Side-chain replacements in a nanobody against an XVIPCD domain-containing protein

The target was an XVIPCD domain-containing protein from Rhodanobacter, possibly a single domain of it: MTKLKELGYHDADGNSLEADGSFGPHTRAAVEAFQRDHQLIVDGEVGPRTLHALEQAVQQKSHDETVRLDDLRHPDHALYQQALTGVQHIDATIGRRPDTRSENLAAALAVAAREQGLQRIDQVMLSENGTRAFALEYGSFARMAHVQTAEAVRTSASESSVMWAEANHRDMCHTTVAQPMPVPQPVPQAMGR

The starting binder was this nanobody, numbered sequentially rather than by an antibody scheme: QVQLAETGGGLVQPGGARTLSCAASESISNFDGMGWYRQAPGKPRELVAEIFSSGNTKYGDSLKGRFTISRDNAANTVNLQMNNLAPEDTALYYCNAVKIRDLDLSDYWGQGTQVTVSS

All structures and binding effects described here were predicted by computation, not measured in a laboratory.

The first variant carried Asp104→Asn in the binder's CDR3, where the aspartate only grazed target Met125. It was predicted to bind better and became the current lead. The asparagine grazed the same methionine, so no new contact explained the gain. The replacement kept the shape but removed a negative charge, which may have been unwelcome at this edge of the site.

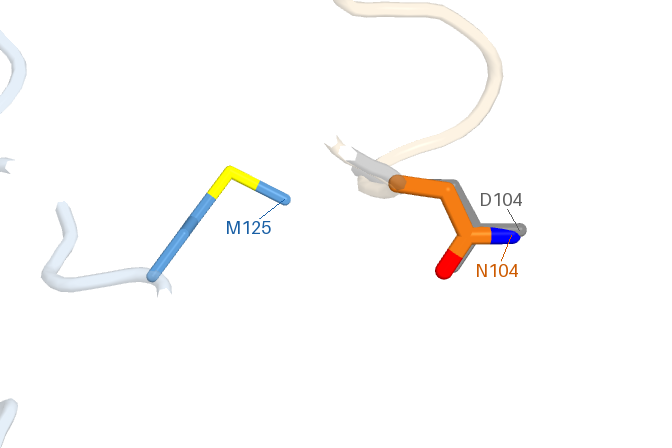
Asp104→Asn beside target Met125, with the old side chain in gray, the new one in orange and the target's residues in blue. In every panel, a dashed line is a polar contact in that particular model; the discussion ignores those that don't recur across predictions.

Ser53→Asn altered a CDR2 serine that lightly touched target Phe141 and Ala142. The predicted interface was about as good as that of the current lead, which stayed in place. Asn53 made no steady contact, suggesting that a larger polar group had little to offer these nonpolar neighbours.

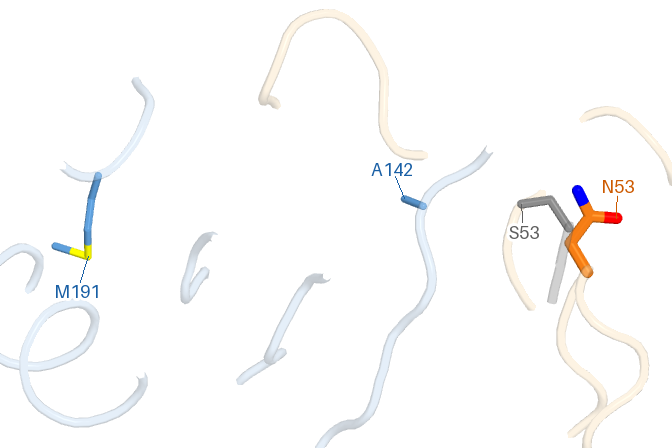
Ser53→Asn with target Ala142 and Met191.

Ile100→Tyr and Ser106→Glu were made together in CDR3. The isoleucine had packed against target Leu136 and Met144, while the serine brushed target Glu128. The predicted hold on the target became far looser, and the pair was dropped. The variant could not be placed on the target with confidence. Tyrosine may have been too bulky for the hydrophobic patch, or glutamate may have been repelled by Glu128, but the two effects could not be separated.

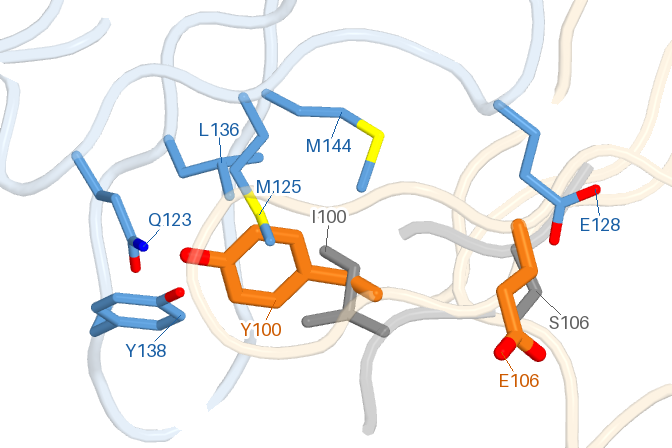
Ile100→Tyr and Ser106→Glu laid onto the earlier pose, with target residues including Met125, Glu128, Leu136 and Met144.

Asp107→Asn changed a CDR3 aspartate that formed a salt bridge with Arg132, on a strand of the target. The replacement was predicted to be detrimental to binding and was not kept. The nanobody adopted a different pose, in which Asn107 merely grazed target Arg154. The same chemical swap had been favorable at position 104, but here the charge had a partner, and their pairing probably helped to position the binder.

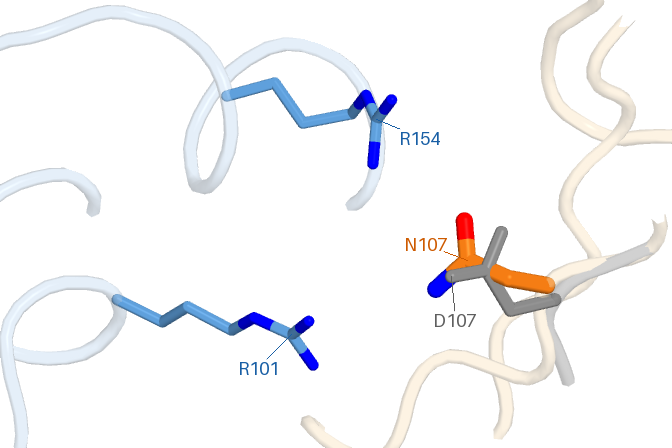
Asp107→Asn with target Arg101 and Arg154, the old binder laid onto the new pose.

Phe31→Asn replaced a CDR1 ring that had no steady contact with the target. The resulting binder was predicted to grip about as firmly as the current lead and was set aside. The pose shifted, but Asn31 also stayed clear of the target, so the ring appeared dispensable.

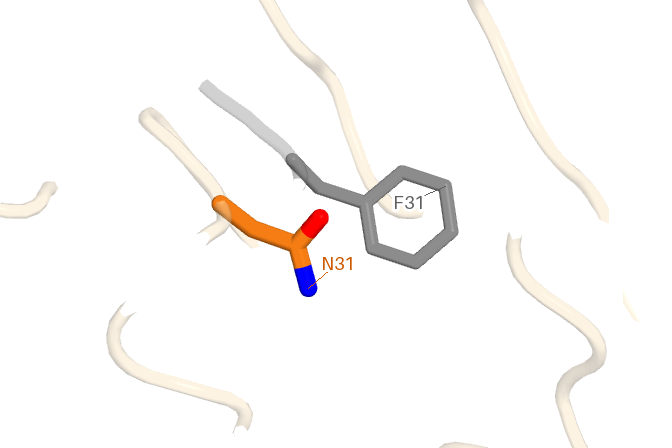
Asn replacing binder Phe31, with no target residue close enough to be drawn.

Asn56→Ser shortened a CDR2 residue that hydrogen-bonded to the backbone of Gln116, in a target helix. This variant was predicted to bind about equally well, leaving the lead unchanged. Serine only brushed Gln116, which suggested that the lost bond had been worth little. Water can often satisfy such polar groups about as well as a protein partner does.

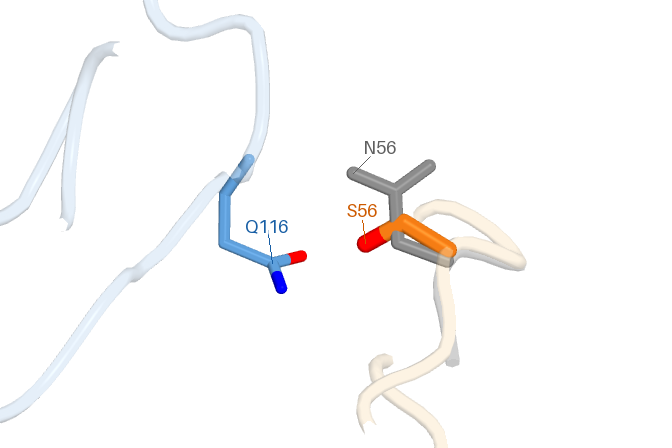
Ser replacing binder Asn56 near target Gln116.

Ser54→Phe put an aromatic ring in CDR2, where the serine had made slight contact with target Arg143. Its predicted interface was roughly level with that of the current lead, and it was not adopted. Phe54 packed against Phe141 in a target loop, and the pose shifted. Whatever the two rings gained may have been offset by that movement.

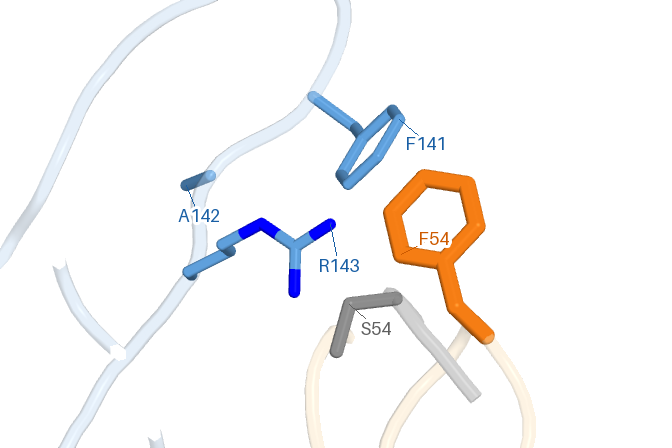
Ser54→Phe with target Phe141, Ala142 and Arg143.

Phe31→Leu returned to the CDR1 position that lacked steady target contact. The modelled hold became tighter, and this variant became the current lead. Leu31 made no steady contact either, but the pose shifted. Binder Lys58 now packed against target Gln116 and binder Ile100 against target Met125, while binder Leu105 formed a backbone-to-backbone hydrogen bond with target Leu126. The benefit was presumably indirect. Since asparagine had been neutral, removing the ring was not enough, and a smaller hydrophobic residue may have seated the loop better.

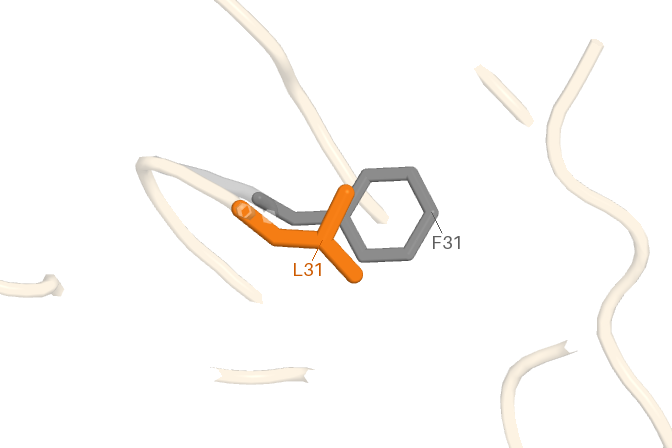
Phe31→Leu, with no target residue near enough to appear.

Glu50→Pro in CDR2 was combined with Asp107→Lys in CDR3. In the lead, both acids formed salt bridges with target Arg132. Glu50 also hydrogen-bonded to and packed against target His146, and Asp107 rested on target Ser127. The pair was predicted to be severely detrimental and was discarded. No reliable pose emerged. Arg132 had lost both acidic partners and been offered a like charge, while proline may have distorted the binder's strand. Neither replacement could be blamed alone.

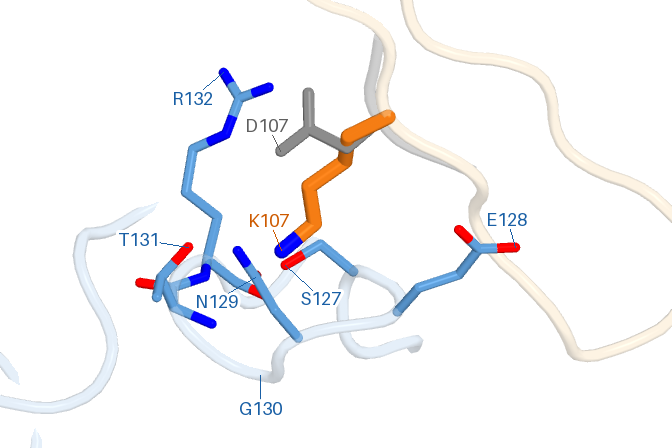
Asp107→Lys laid onto the earlier pose, with target residues Ser127 through Arg132.

Ser53→Met revisited the CDR2 serine, which by then lay against target Phe141. This binder was predicted to grip more firmly and took over as the current lead. Met53 also packed on Phe141, and binder Asn56 gained a hydrogen bond to target Gln116 and packing against target Arg143. Binder Lys58 lost its packing on Gln116, as did binder Val98 on target Phe134 and Met144. A flexible, nonpolar methionine probably suited the aromatic ring better than serine or the asparagine tried earlier.

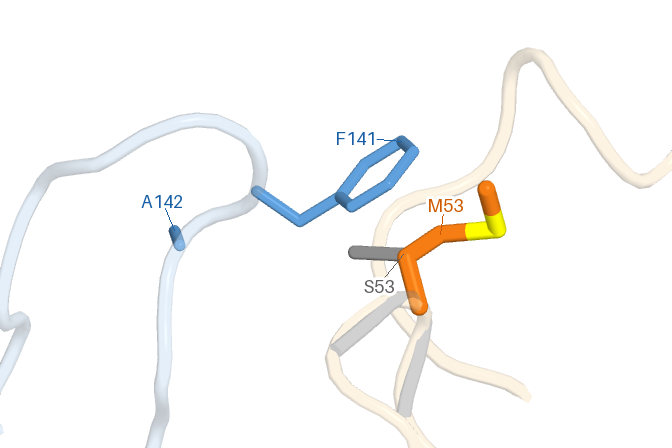
Ser53→Met with target Phe141 and Ala142.

Asn104→Ser changed a CDR3 residue that was now skimming target Met125, Leu126 and Glu128. The variant was expected to bind about equally well, so asparagine stayed. Ser104 grazed only Met125, and binder Asn56 came off target Arg143. That two neutral residues performed alike supported the idea that losing the aspartate's charge had mattered, perhaps because Glu128 was nearby.

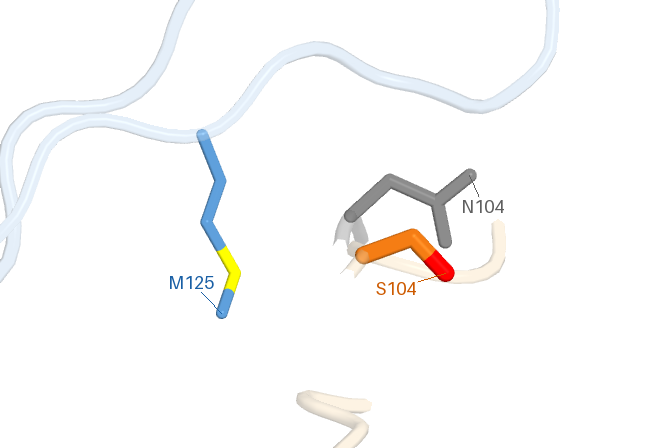
Asn104→Ser beside target Met125, the old binder laid onto the new pose.

Asp32→Asn in CDR1 came with Leu103→Arg in CDR3. The aspartate had only a light contact with target Met144, and the leucine had no steady partner. The predicted interface was better than that of the current lead, and both replacements were carried forward. Asn32 hydrogen-bonded to the backbone of target Ala142 and packed on Met144, while Arg103 lay against target Tyr138. As the pose shifted, binder Tyr37, Phe52 and Val98 gained packing on target Arg132, Gln116 and Phe134, respectively. Binder Ser54 and Asn56 lost packing on target Arg143, and binder Ile100 on target Met125. An amide can donate a hydrogen bond where a carboxylate cannot, and arginine often lies well on aromatic rings, so either replacement or both may have helped.

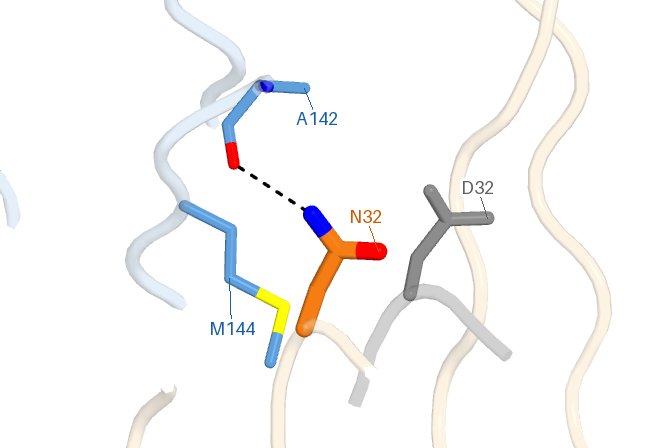
Asp32→Asn with target Ala142 and Met144.

Asn32→Pro replaced the asparagine that bonded to target Ala142 and packed on target Met144. The predicted hold was much looser, and the lead was retained. Proline still touched Met144, but the hydrogen bond was gone, as was the packing of binder Ile100 on Ala142 and of binder Arg103 on target Tyr138. Gains elsewhere, including a salt bridge from binder Glu50 to target Arg132, did not compensate. Proline cannot donate a hydrogen bond, and its rigid ring may also have bent CDR1.

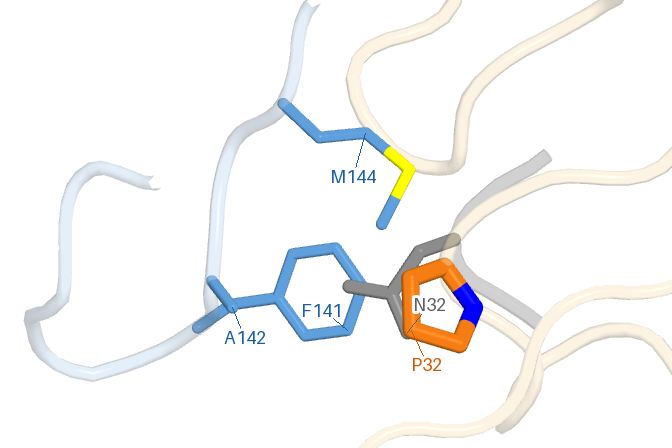
Asn32→Pro with target Phe141, Ala142 and Met144.

Asn32→Leu put a nonpolar side chain of similar size in place of the same asparagine, the partner of target Ala142 and Met144. It was predicted to be detrimental and was not kept. Leucine packed on target Ala142, Arg143 and Met144 without the hydrogen bond, and binder Ile100 moved from Ala142 and Met144 to target Tyr138. Taken with proline, this suggested that the polar bond was worth more here than broader packing.

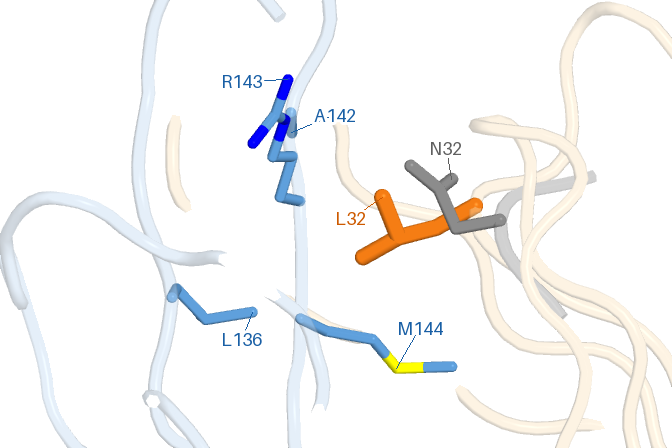
Asn32→Leu with target Leu136, Ala142, Arg143 and Met144.

Lys58→Phe exchanged a CDR2 lysine that hydrogen-bonded to the backbone of target His146. The resulting binder was predicted to grip less firmly, so lysine remained. The ring only skimmed target Glu115 and Gln116, although binder Ile100 gained packing on target Leu136. This spot apparently favored a long hydrogen-bond donor able to reach the target's strand.

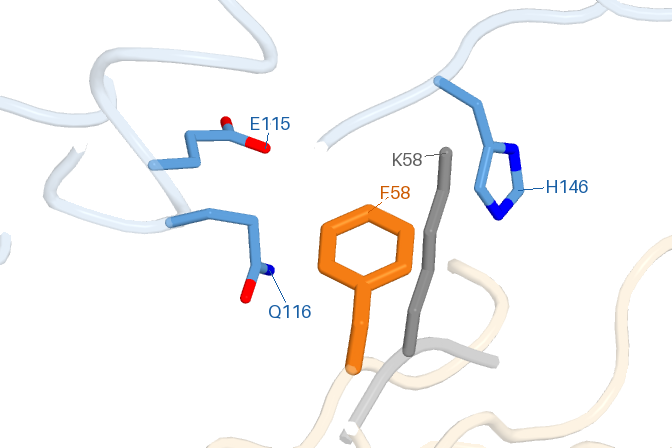
Lys58→Phe with target Glu115, Gln116 and His146.

Gly33→Thr added a side chain in CDR1, where glycine just touched target Met144. This variant was predicted to bind worse and was set aside. Thr33 packed on Met144, and binder Ile100 on target Leu136, so the contacts did not explain the decline. A branched side chain may have crowded the spot or strained a backbone suited to glycine.

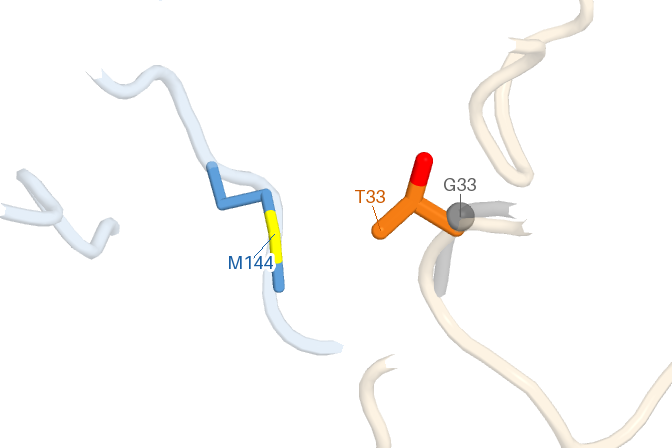
Gly33→Thr beside target Met144.

Phe52→Asn in CDR2 was paired with Leu105→Phe in CDR3. The phenylalanine had covered target Gln116, Met144 and His146, and the leucine target Met125, Phe134 and Leu136. The predicted interface was far worse than that of the current lead, and neither replacement was kept. In a shifted pose, Asn52 hydrogen-bonded to Gln116, while Phe105 retained Met125 and Phe134 but lost Leu136. Binder Asn32 and Ile100 also came off Met144, and binder Asn56 traded its bond to Gln116 for packing. Uncovering Met144 was a plausible cause, though each replacement's share was unknown.

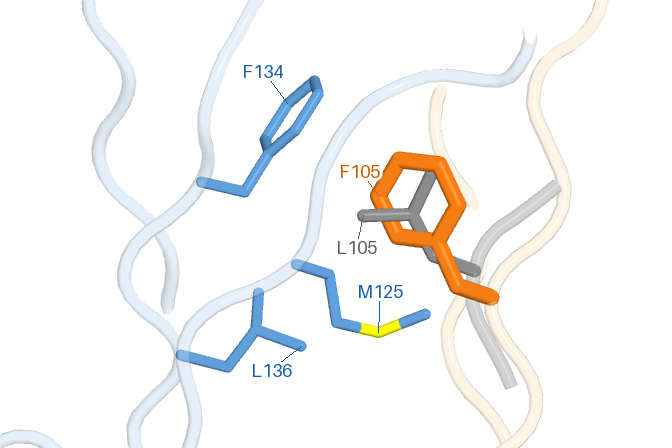
Leu105→Phe with target Met125, Phe134 and Leu136.

Asn96→Ser shortened a CDR3 residue that hydrogen-bonded to target Arg132. The predicted hold was neither tighter nor looser to any clear degree, and the lead stood. Ser96 had no steady contact and binder Asn32 slipped off target Met144, while binder Asn56 gained a bond to the backbone of target Gln116 and binder Ile100 packed on target Leu136. The arginine's other partners, binder Tyr37 and Asp107, may have made this bond expendable.

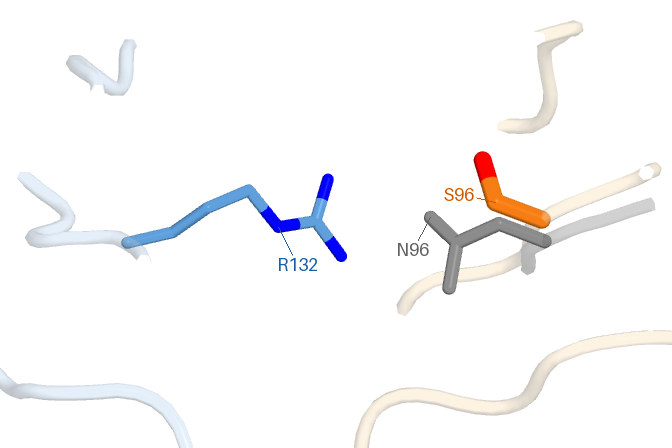
Asn96→Ser near target Arg132.

The best design overall combined Phe31→Leu, Asp32→Asn, Ser53→Met, Leu103→Arg and Asp104→Asn. It was predicted to bind far better than the starting nanobody, with a confidently modelled interface. Its sequence was: QVQLAETGGGLVQPGGARTLSCAASESISNLNGMGWYRQAPGKPRELVAEIFMSGNTKYGDSLKGRFTISRDNAANTVNLQMNNLAPEDTALYYCNAVKIRDRNLSDYWGQGTQVTVSS

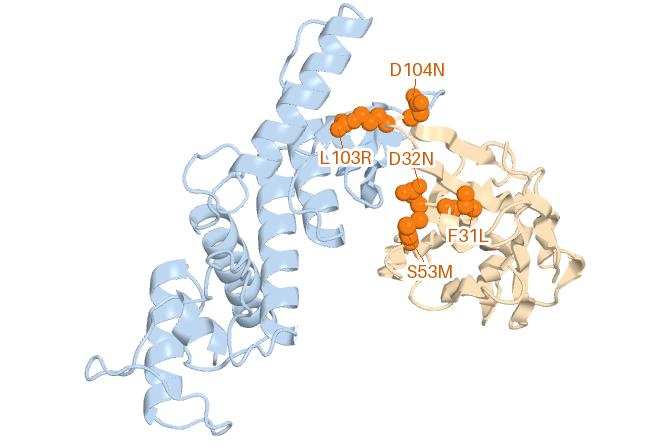
The whole final complex, with the target in pale blue, the binder in pale orange and the side chains that differ from the start as orange spheres.

The predictions favored a binder that covered the target's hydrophobic strand residues, Met125, Phe134, Leu136 and Met144, with aliphatic side chains at binder positions 98, 100 and 105 and an aromatic ring at 52. Around that patch, they favored an acid at binder position 107 for target Arg132, with framework Tyr37 alongside, and hydrogen bonds from binder Glu50 and Lys58 to target His146 and from binder Asn32 to the backbone of target Ala142. Binder Met53 suited target Phe141, and binder Arg103 met target Tyr138, though its benefit was never isolated. The binder also did best with leucine at 31, glycine at 33 and a neutral polar residue at 104, while 54, 56 and 96 tolerated the replacements tried.

The predictions argued against removing the charge at 107, trading the hydrogen bonds at 32 or 58 for nonpolar side chains, and adding bulk at 33. Proline at 50, larger rings at 100 or 105, an acid at 106 and loss of the ring at 52 also warranted caution, although each was tested only alongside another replacement.